# Fitting a nanobody to a NUDIX hydrolase

How do you grip a surface where greasy side chains lie among lysines, arginines and acids? Burying hydrocarbon is favorable, but burying a charge without a partner is costly. That is the problem posed by this site on a NUDIX family hydrolase from the Terrabacteria group.

Target sequence: MVESSVVYLFRDDQVLMLLRNKKKKDVNQGKWIGVGGKKERNETIEACAIREVYEETGYCALDIQEMGMIDFVYPKFNLERIHVFLCKNFDGEKRECLEGELHWIDRSKVSSLNLWPGDHYFLPRIFMKDCPYFHYEMSYDERGSLIKVKELI

Starting nanobody: QVQLQESGGGLVQAGGSLRLSCTYSGQSDSYTLSGWFRQAPGKERETVATINTILGIIQYADAVKGRFTISRDNAKDTVYLEMNSLKPEDTAVYYCASGVITIFGEEFENWGQGTQVTVSS

A model of the two together, with the target as the first chain:
């Protein structure tokens, strides 16, 4: 099981979203995602989240909250557990990301972005008060169509 | 953890051929990405070839296309690099590596000790 973090920064009713558009060989090409990456061997998943925020955005996360997990099932990829974090407290200045374009998107418009289809199950909810911790398994076909969602809690 | 051991390096004349082998031990079935990299003296390590055994995707550096072939024998937990039409500029220490494919990209996590390939003019 590969473990990864994805972090959604939230401020002034806006979400920092990453348009993945700078690399040709990217399963996320043309999609909007949070910032994140794979956990390294000698770090906690929380440390991974903080590191990836800094590396991809230049922001220093001061506090993060794990909102849930997505077990990502995609044909011929390693099974991946993505820990979903919300970050409302951060300092520093945004810088350019090598993987795409960073944009602050109004919370109300996030669902109209070209997202992974499974993200609609959690992304609108994590910005609401008292969002319950979630754990989904999400299975896609080779074309990126969501074919199965299993709620594990 | 997976452990990697390269073999098959050596001295060969220009135009010659070598076959490198990389044997995996441990939980090699947890790593679906394999590759060969090389480092010449005074240069940074560079990608030579990669193979995604799940997707069947093979990629080569431009400098080796048409001359090198990467392949995998899953029954023997071994990845090969068949090097043909060798040139003096192919002289380097060759490393095999293994890794994972994530939604965020390909990540090479484990590296062998390296095997020397020397191509004489």
């Amino acid at each position: 099981m590969v473990e990864s973090s994805v972090v959604y920064l939230f401020r002034d009713d806006q979400v920092l979203m990453l348009l993945r558009n700078k690399k040709k060989k990217d399963v996320n090409q043309g999609k909007w995602i949070g910032v994140g990456g794979k956990k390294e061997r000698n770090e906690t998943i929380e440390a991974c989240a903080i590191r990836e925020v800094y590396e991809e955005t230049g922001y220093c996360a001061l506090d993060i909250q794990e909102m849930g997990m997505i077990d990502f099932v995609y044909p011929k990829f390693n099974l991946e557990r993505i820990h979903v974090f919300l970050c409302k407290n951060f300092d520093g200045e945004k810088r350019e990301c090598l993987e795409g374009e960073l944009h602050w998107i109004d919370r109300s418009k996030v669902s109209s972005l070209n997202l992974w289809p499974g993200d609609h199950y959690f992304l609108p909810r994590i910005f609401m008060k008292d969002c319950p911790y979630f754990h989904y398994e999400m299975s896609y076909d080779e074309r990126g169509s969501l074919i199965k969602v299993k709620e594990l809690i | 953890q997976v452990q990697l051991q390269e073999s098959g390096g050596g001295l060969v004349q220009a135009g010659g051929s070598l076959r490198l082998s990389c044997t995996y031990s441990g939980q090699s079935d947890s790593y679906t990405l394999s590759g060969w990299f090389r480092q010449a003296p005074g240069k940074e390590r560079e990608t030579v070839a990669t193979i995604n055994t799940i997707l069947g995707i093979i990629q080569y550096a431009d400098a080796v296309k048409g001359r090198f072939t990467i392949s995998r024998d899953n029954a023997k937990d071994t990845v090969y690099l068949e090097m043909n039409s060798l040139k003096p500029e192919d002289t380097a220490v060759y490393y095999c590596a293994s890794g994972v494919i994530t939604i965020f990209g390909e990540e090479f996590e484990n590296w062998g000790q390296g095997t020397q390939v020397t191509v004489s003019s």

All structures and outcomes here are computed, and none has been checked by experiment. Numbering is sequential along each chain, without an antibody scheme. Mutations are always in the nanobody, and each variant is compared with the reference, the best design so far.

## V100P and F104V

In CDR3, V100 touches target V2, K38 and N78, while F104 rests on S4, V6, I33, G36 and G37. Can proline and valine stand in?

Prediction: Binding is reduced, and no reliable pose emerges. Proline may bend the loop, or valine may leave a gap. The starting design remains the reference.

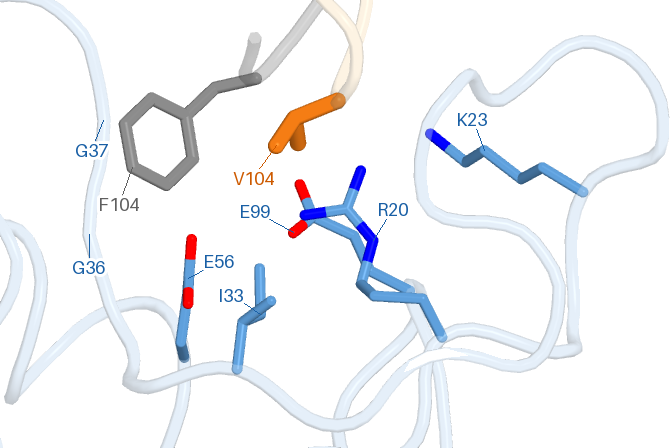
F104V near target I33, G36 and G37, with the old side chain gray, the new one orange and target residues blue. The close-ups each come from a single predicted structure, whose polar contacts are dashed; the text counts only contacts that most of the models share.

## L55F

L55 in CDR2 leans on target K76. What does an aromatic ring do here?

Prediction: A gain, and L55F is carried forward. F55 touches the same lysine, perhaps offering its long hydrocarbon stem a broader surface.

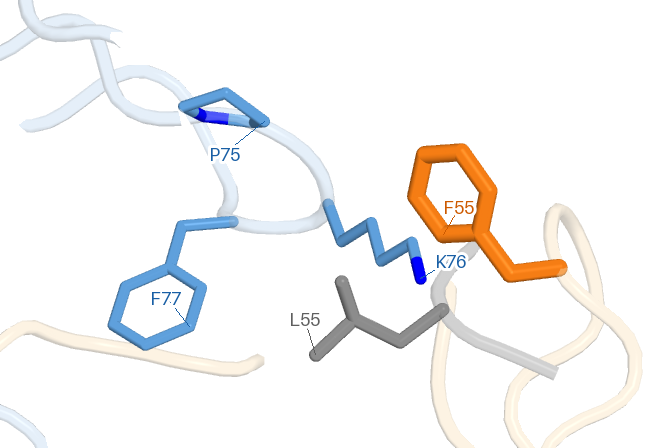
L55F beside target P75, K76 and F77.

## F55Q and T102D

F55 contacts target K76, and T102 in CDR3 lies against K38 and E80. How do an amide and an acid fare?

Prediction: A large loss, with no dependable pose. Aspartate could be repelled by E80, and glutamine gives up the ring. Neither is kept.

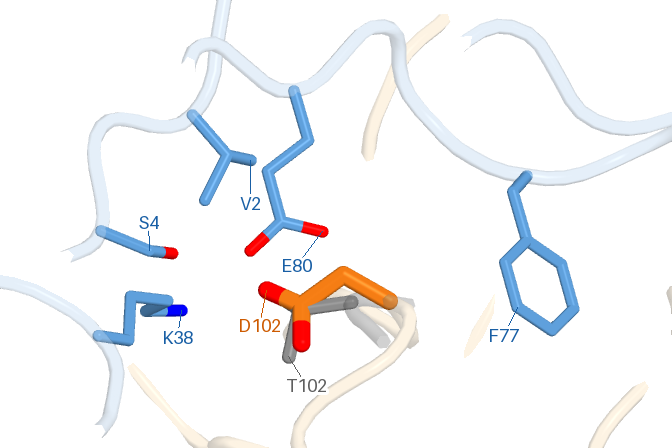
T102D near target K38 and E80.

## S30K

S30 in CDR1 hydrogen-bonds to target N78 through its backbone. Does the side chain matter?

Prediction: The variant binds far more weakly and is dropped. Its placement is uncertain, and the old contact does not explain why, since lysine has the same backbone.

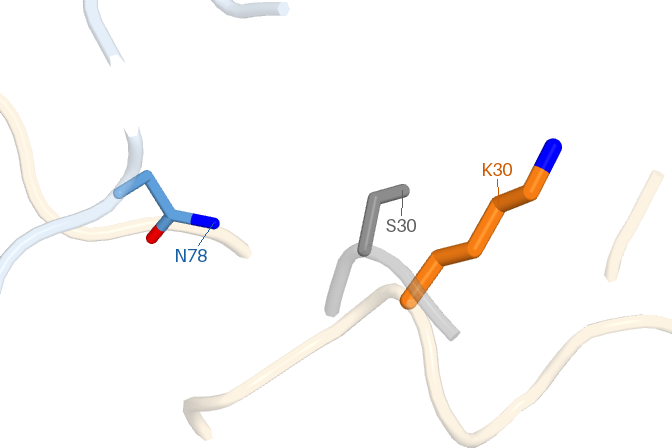
S30K beside target N78.

## Q59R and F104L

Q59 in CDR2 touches target K25, and F104 covers S4, G36 and G37. What follows from arginine and leucine?

Prediction: Binding is sharply reduced, with no convincing pose, so the reference stands. Arginine may repel K25, and leucine lacks a flat face to lay over the glycines.

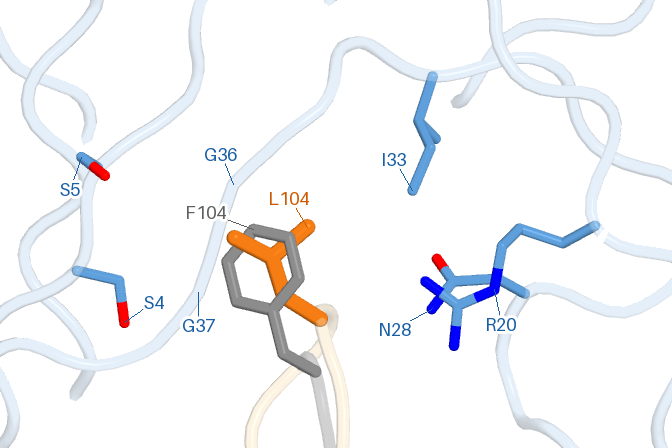
F104L near target S4, G36 and G37.

## I57T, I103T and F104Y

I57 in CDR2 meets target K76. I103 contacts F72, E80, I82 and W116, its backbone bonding to N28 and E80, while F104 covers the glycines. What if each gains a hydroxyl?

Prediction: The set is very harmful and is discarded. No pose is trustworthy, though polar groups might lack partners in these snug spots.

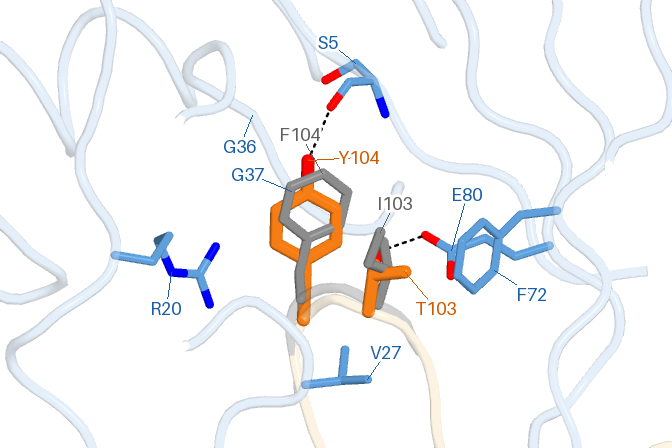
I103T and F104Y among target G36, G37, F72 and E80.

## F55M and I103P

F55 rests on target K76, and I103 bonds to N28 and E80 by its backbone. How do methionine and proline compare?

Prediction: A much poorer binder, without a settled pose. Proline has no backbone NH to donate, a plausible cause, although the ring at 55 goes too. Neither stays.

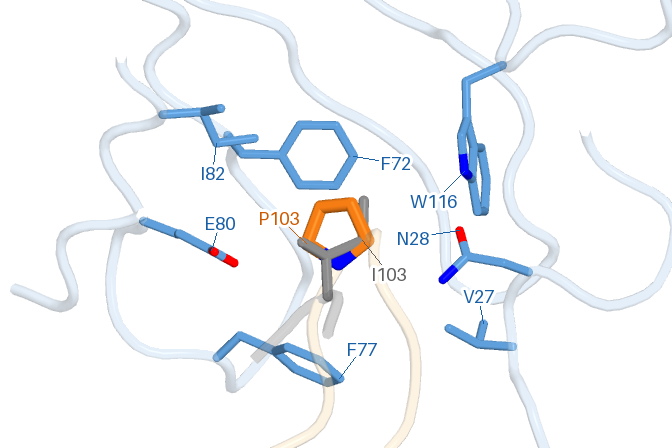
I103P near target N28, E80 and W116.

## T32S and F104I

T32 in CDR1 hydrogen-bonds to target N78, and F104 lies over S4, G36 and G37. What do serine and isoleucine bring?

Prediction: A steep loss, leaving the pose unresolved and the reference in place. Serine retains the hydroxyl, so suspicion leans toward the missing ring.

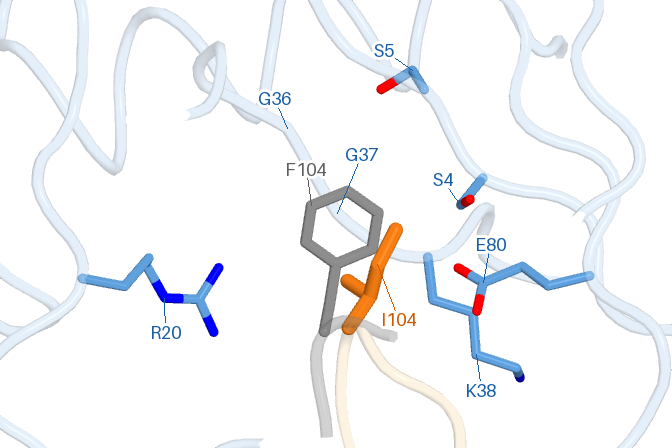
F104I near target S4, G36 and G37.

## F55I and T102R

F55 touches target K76, and T102 sits by K38 and E80. What happens with isoleucine and arginine?

Prediction: Binding falls greatly, no clear pose forms, and both are set aside. Arginine could pair with E80, but might equally crowd or repel K38.

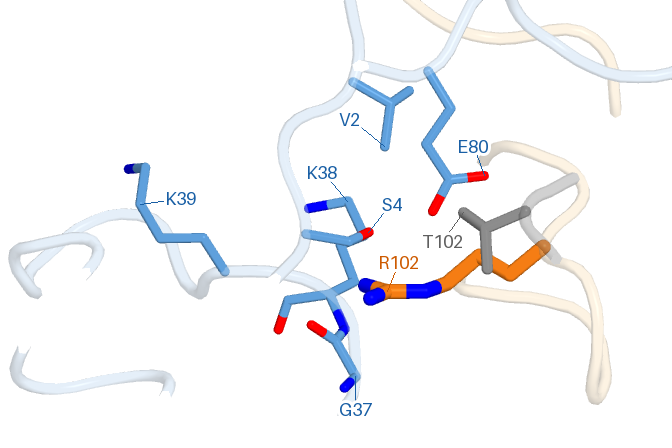
T102R near target K38 and E80.

## D29Y and T32Q

In CDR1, D29 has no lasting target contact, and T32 bonds to target N78. What do larger side chains do?

Prediction: Binding is improved, making this the reference. Y29 packs against V2 and N78, while Q32 keeps the N78 bond and reaches the backbone of K76. Either could help. CDR2 also shifts: I54 meets K76 and F77, and I57 meets K25. F55 leaves K76, Q59 leaves K25, and V100 leaves V2.

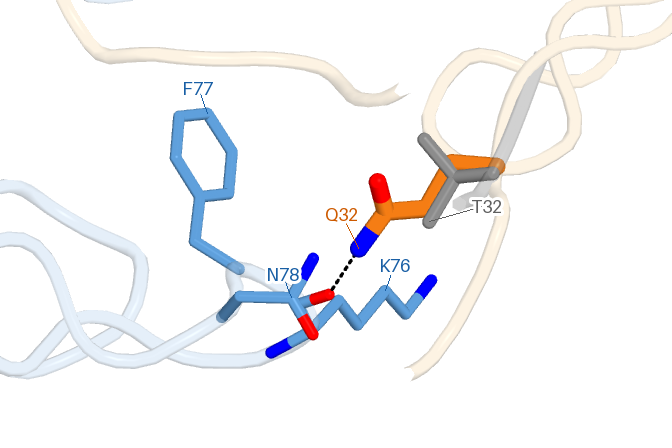
T32Q beside target K76, F77 and N78.

## I54V and I103R

I54 in CDR2 touches target K76 and F77, and I103 nestles against F72, E80, I82 and W116. How do a shorter branch and a positive charge fare?

Prediction: The variant binds more tightly, and both mutations are adopted. V54 retains its partners. R103 keeps the backbone bonds and the packing on F72, I82 and W116, and adds a salt bridge to D119. Its greasy stem and charged tip probably suit this mixed pocket, though its effect is not isolated. Q32 loses its N78 bond.

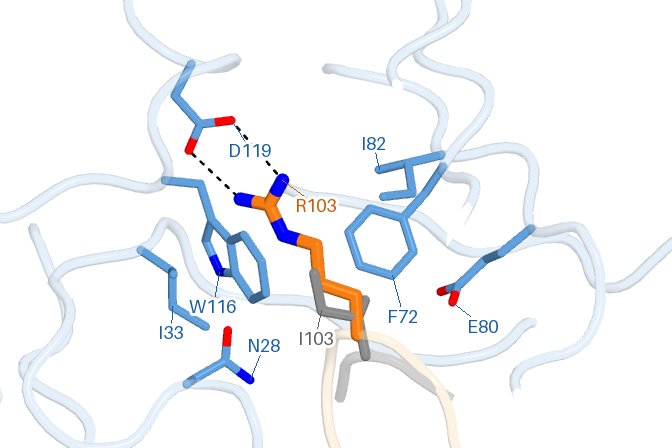
I103R among target F72, I82, W116 and D119.

## I57P and F104A

I57 touches target K25. F104 now contacts S4, V6, I33, G36, G37 and I82, with a backbone bond to R20. What do proline and alanine offer?

Prediction: A large loss, and neither is retained. P57 slips off K25, and A104 keeps only the R20 bond. The lost packing likely outweighs Q32 regaining N78.

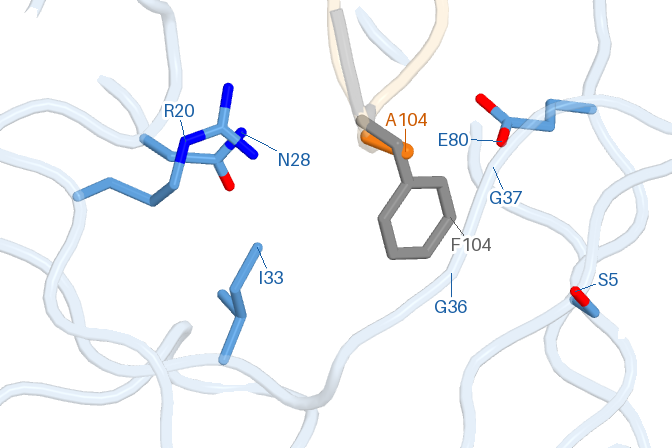
F104A near target R20, I33, G36 and G37.

## F104T

F104 spans the same target patch, from S4 and V6 to I82. What does threonine do on its own?

Prediction: It is harmful, so F104 stays. T104 holds R20, G36 and G37 but misses S4, V6, I33 and I82. This single mutation suggests that filling the pocket matters.

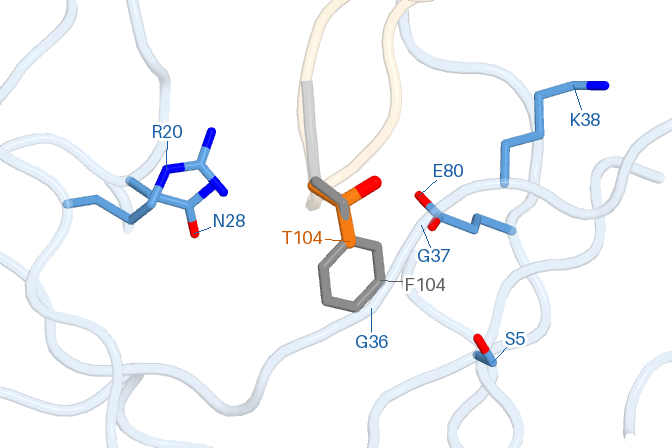
F104T near target R20, G36 and G37.

## G105W

G105 in CDR3 only grazes target R20. What would tryptophan do there?

Prediction: The variant binds much more weakly, lacks a credible pose and is dropped. There may be no room, or the loop may need glycine's flexibility.

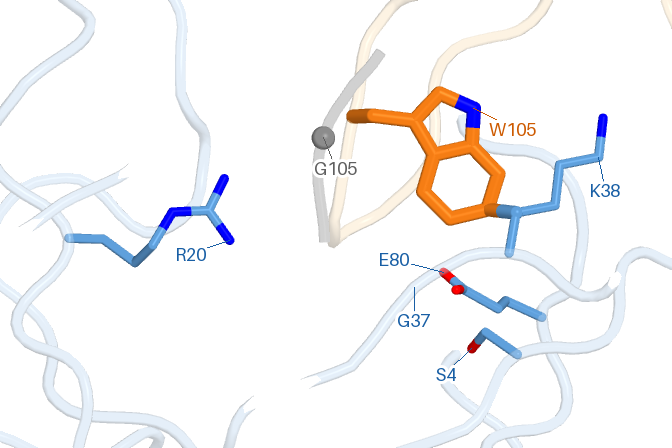
G105W near target R20, G37 and K38.

## Y31H, I101V and E107K

Y31 in CDR1 makes no steady contact. In CDR3, I101 touches target F77, and E107 touches K38. What comes of a set that includes a charge reversal?

Prediction: A better binder, and the new reference. H31 stays uninvolved and V101 keeps F77. K107 still packs on K38 and forms a salt bridge with E40, which may explain the gain despite the like charge of nearby R51. Q32 recovers N78, while T102 loses E80.

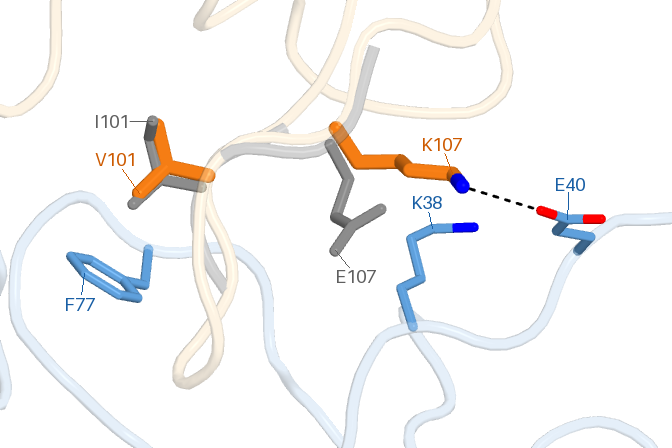
E107K and I101V near target K38, E40 and F77.

## T102Y and F104L

T102 rests on target K38, and F104 fills its pocket. Can the aromatic ring move from 104 to 102?

Prediction: Binding is heavily reduced, with no reliable pose, and the pair is rejected. Tyrosine may be too bulky, and leucine may underfill the pocket.

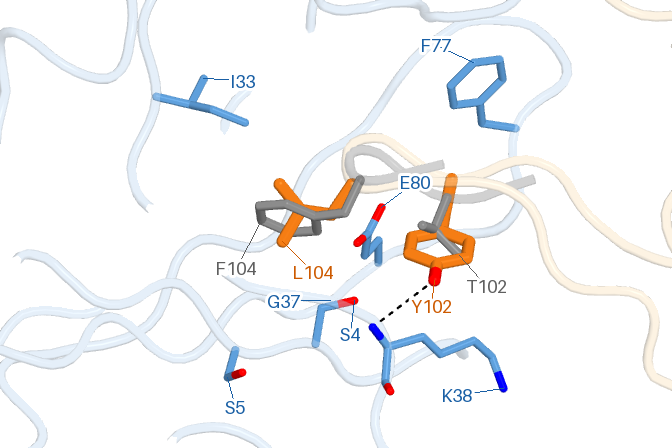
F104L and T102Y near target I33, G37 and K38.

## F55V and V100S

F55 now lies on target K25, and V100 on K38. What happens when both shrink?

Prediction: A major loss, so the reference holds. V55 has no steady contact, and S100 merely brushes K38 and N78. K107 gains packing on E40, apparently too little to offset uncovering the lysine stems.

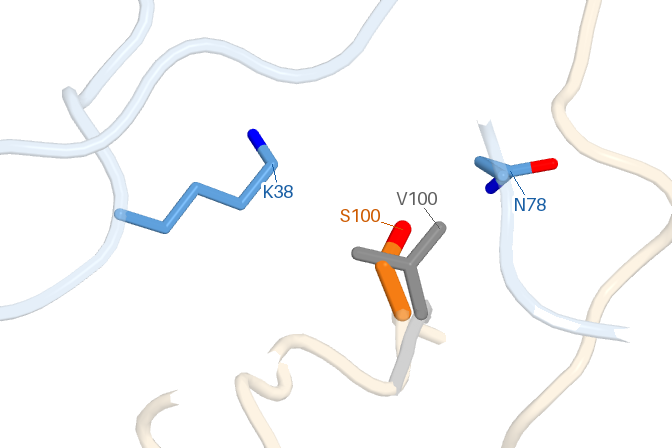
V100S near target K38 and N78.

## What the target asks of a binder

The best design carries D29Y, Y31H, T32Q, I54V, L55F, I101V, I103R and E107K. It is predicted to bind far better than the start, with a moderately confident interface.

Final nanobody: QVQLQESGGGLVQAGGSLRLSCTYSGQSYSHQLSGWFRQAPGKERETVATINTVFGIIQYADAVKGRFTISRDNAKDTVYLEMNSLKPEDTAVYYCASGVVTRFGEKFENWGQGTQVTVSS

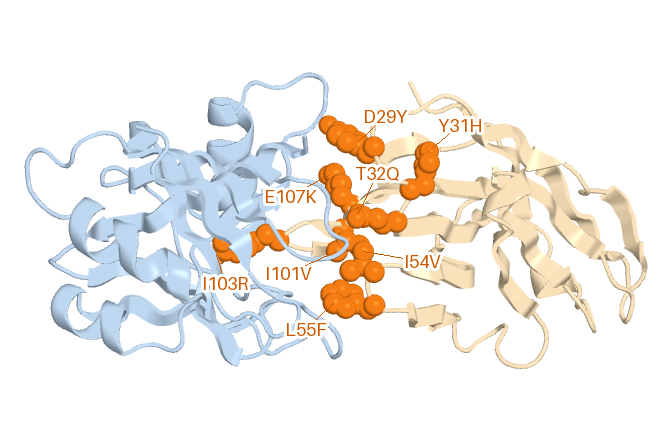
The final complex, with the target pale blue, the nanobody pale orange and its changed side chains as orange spheres.

The predictions favor an interface centered on CDR3. Position 104 suits phenylalanine, covering target G36, G37 and their hydrophobic neighbors. Every variant replacing it loses ground, though only threonine is tested alone. Position 103 suits arginine, which packs by F72, I82 and W116, reaches D119 and preserves backbone bonds to N28 and E80. Around target K38, the favored arrangement is compact V100 and T102, acidic E109, and K107 reaching across to E40.

At the edges, the models favor Y29 against target M1 and V2, Q32 bonding to K76 and N78, small hydrophobes at 54 and 101 against F77, and F55 and I57 on K25. Among the adopted mutations, only L55F shows a predicted gain by itself.

The predictions argue against lysine at 30, tryptophan at 105 and a smaller side chain at 104. More tentatively, because these come paired with other mutations, they disfavor proline in the contacting loops, charge or bulk at 102, and giving up the ring at 55.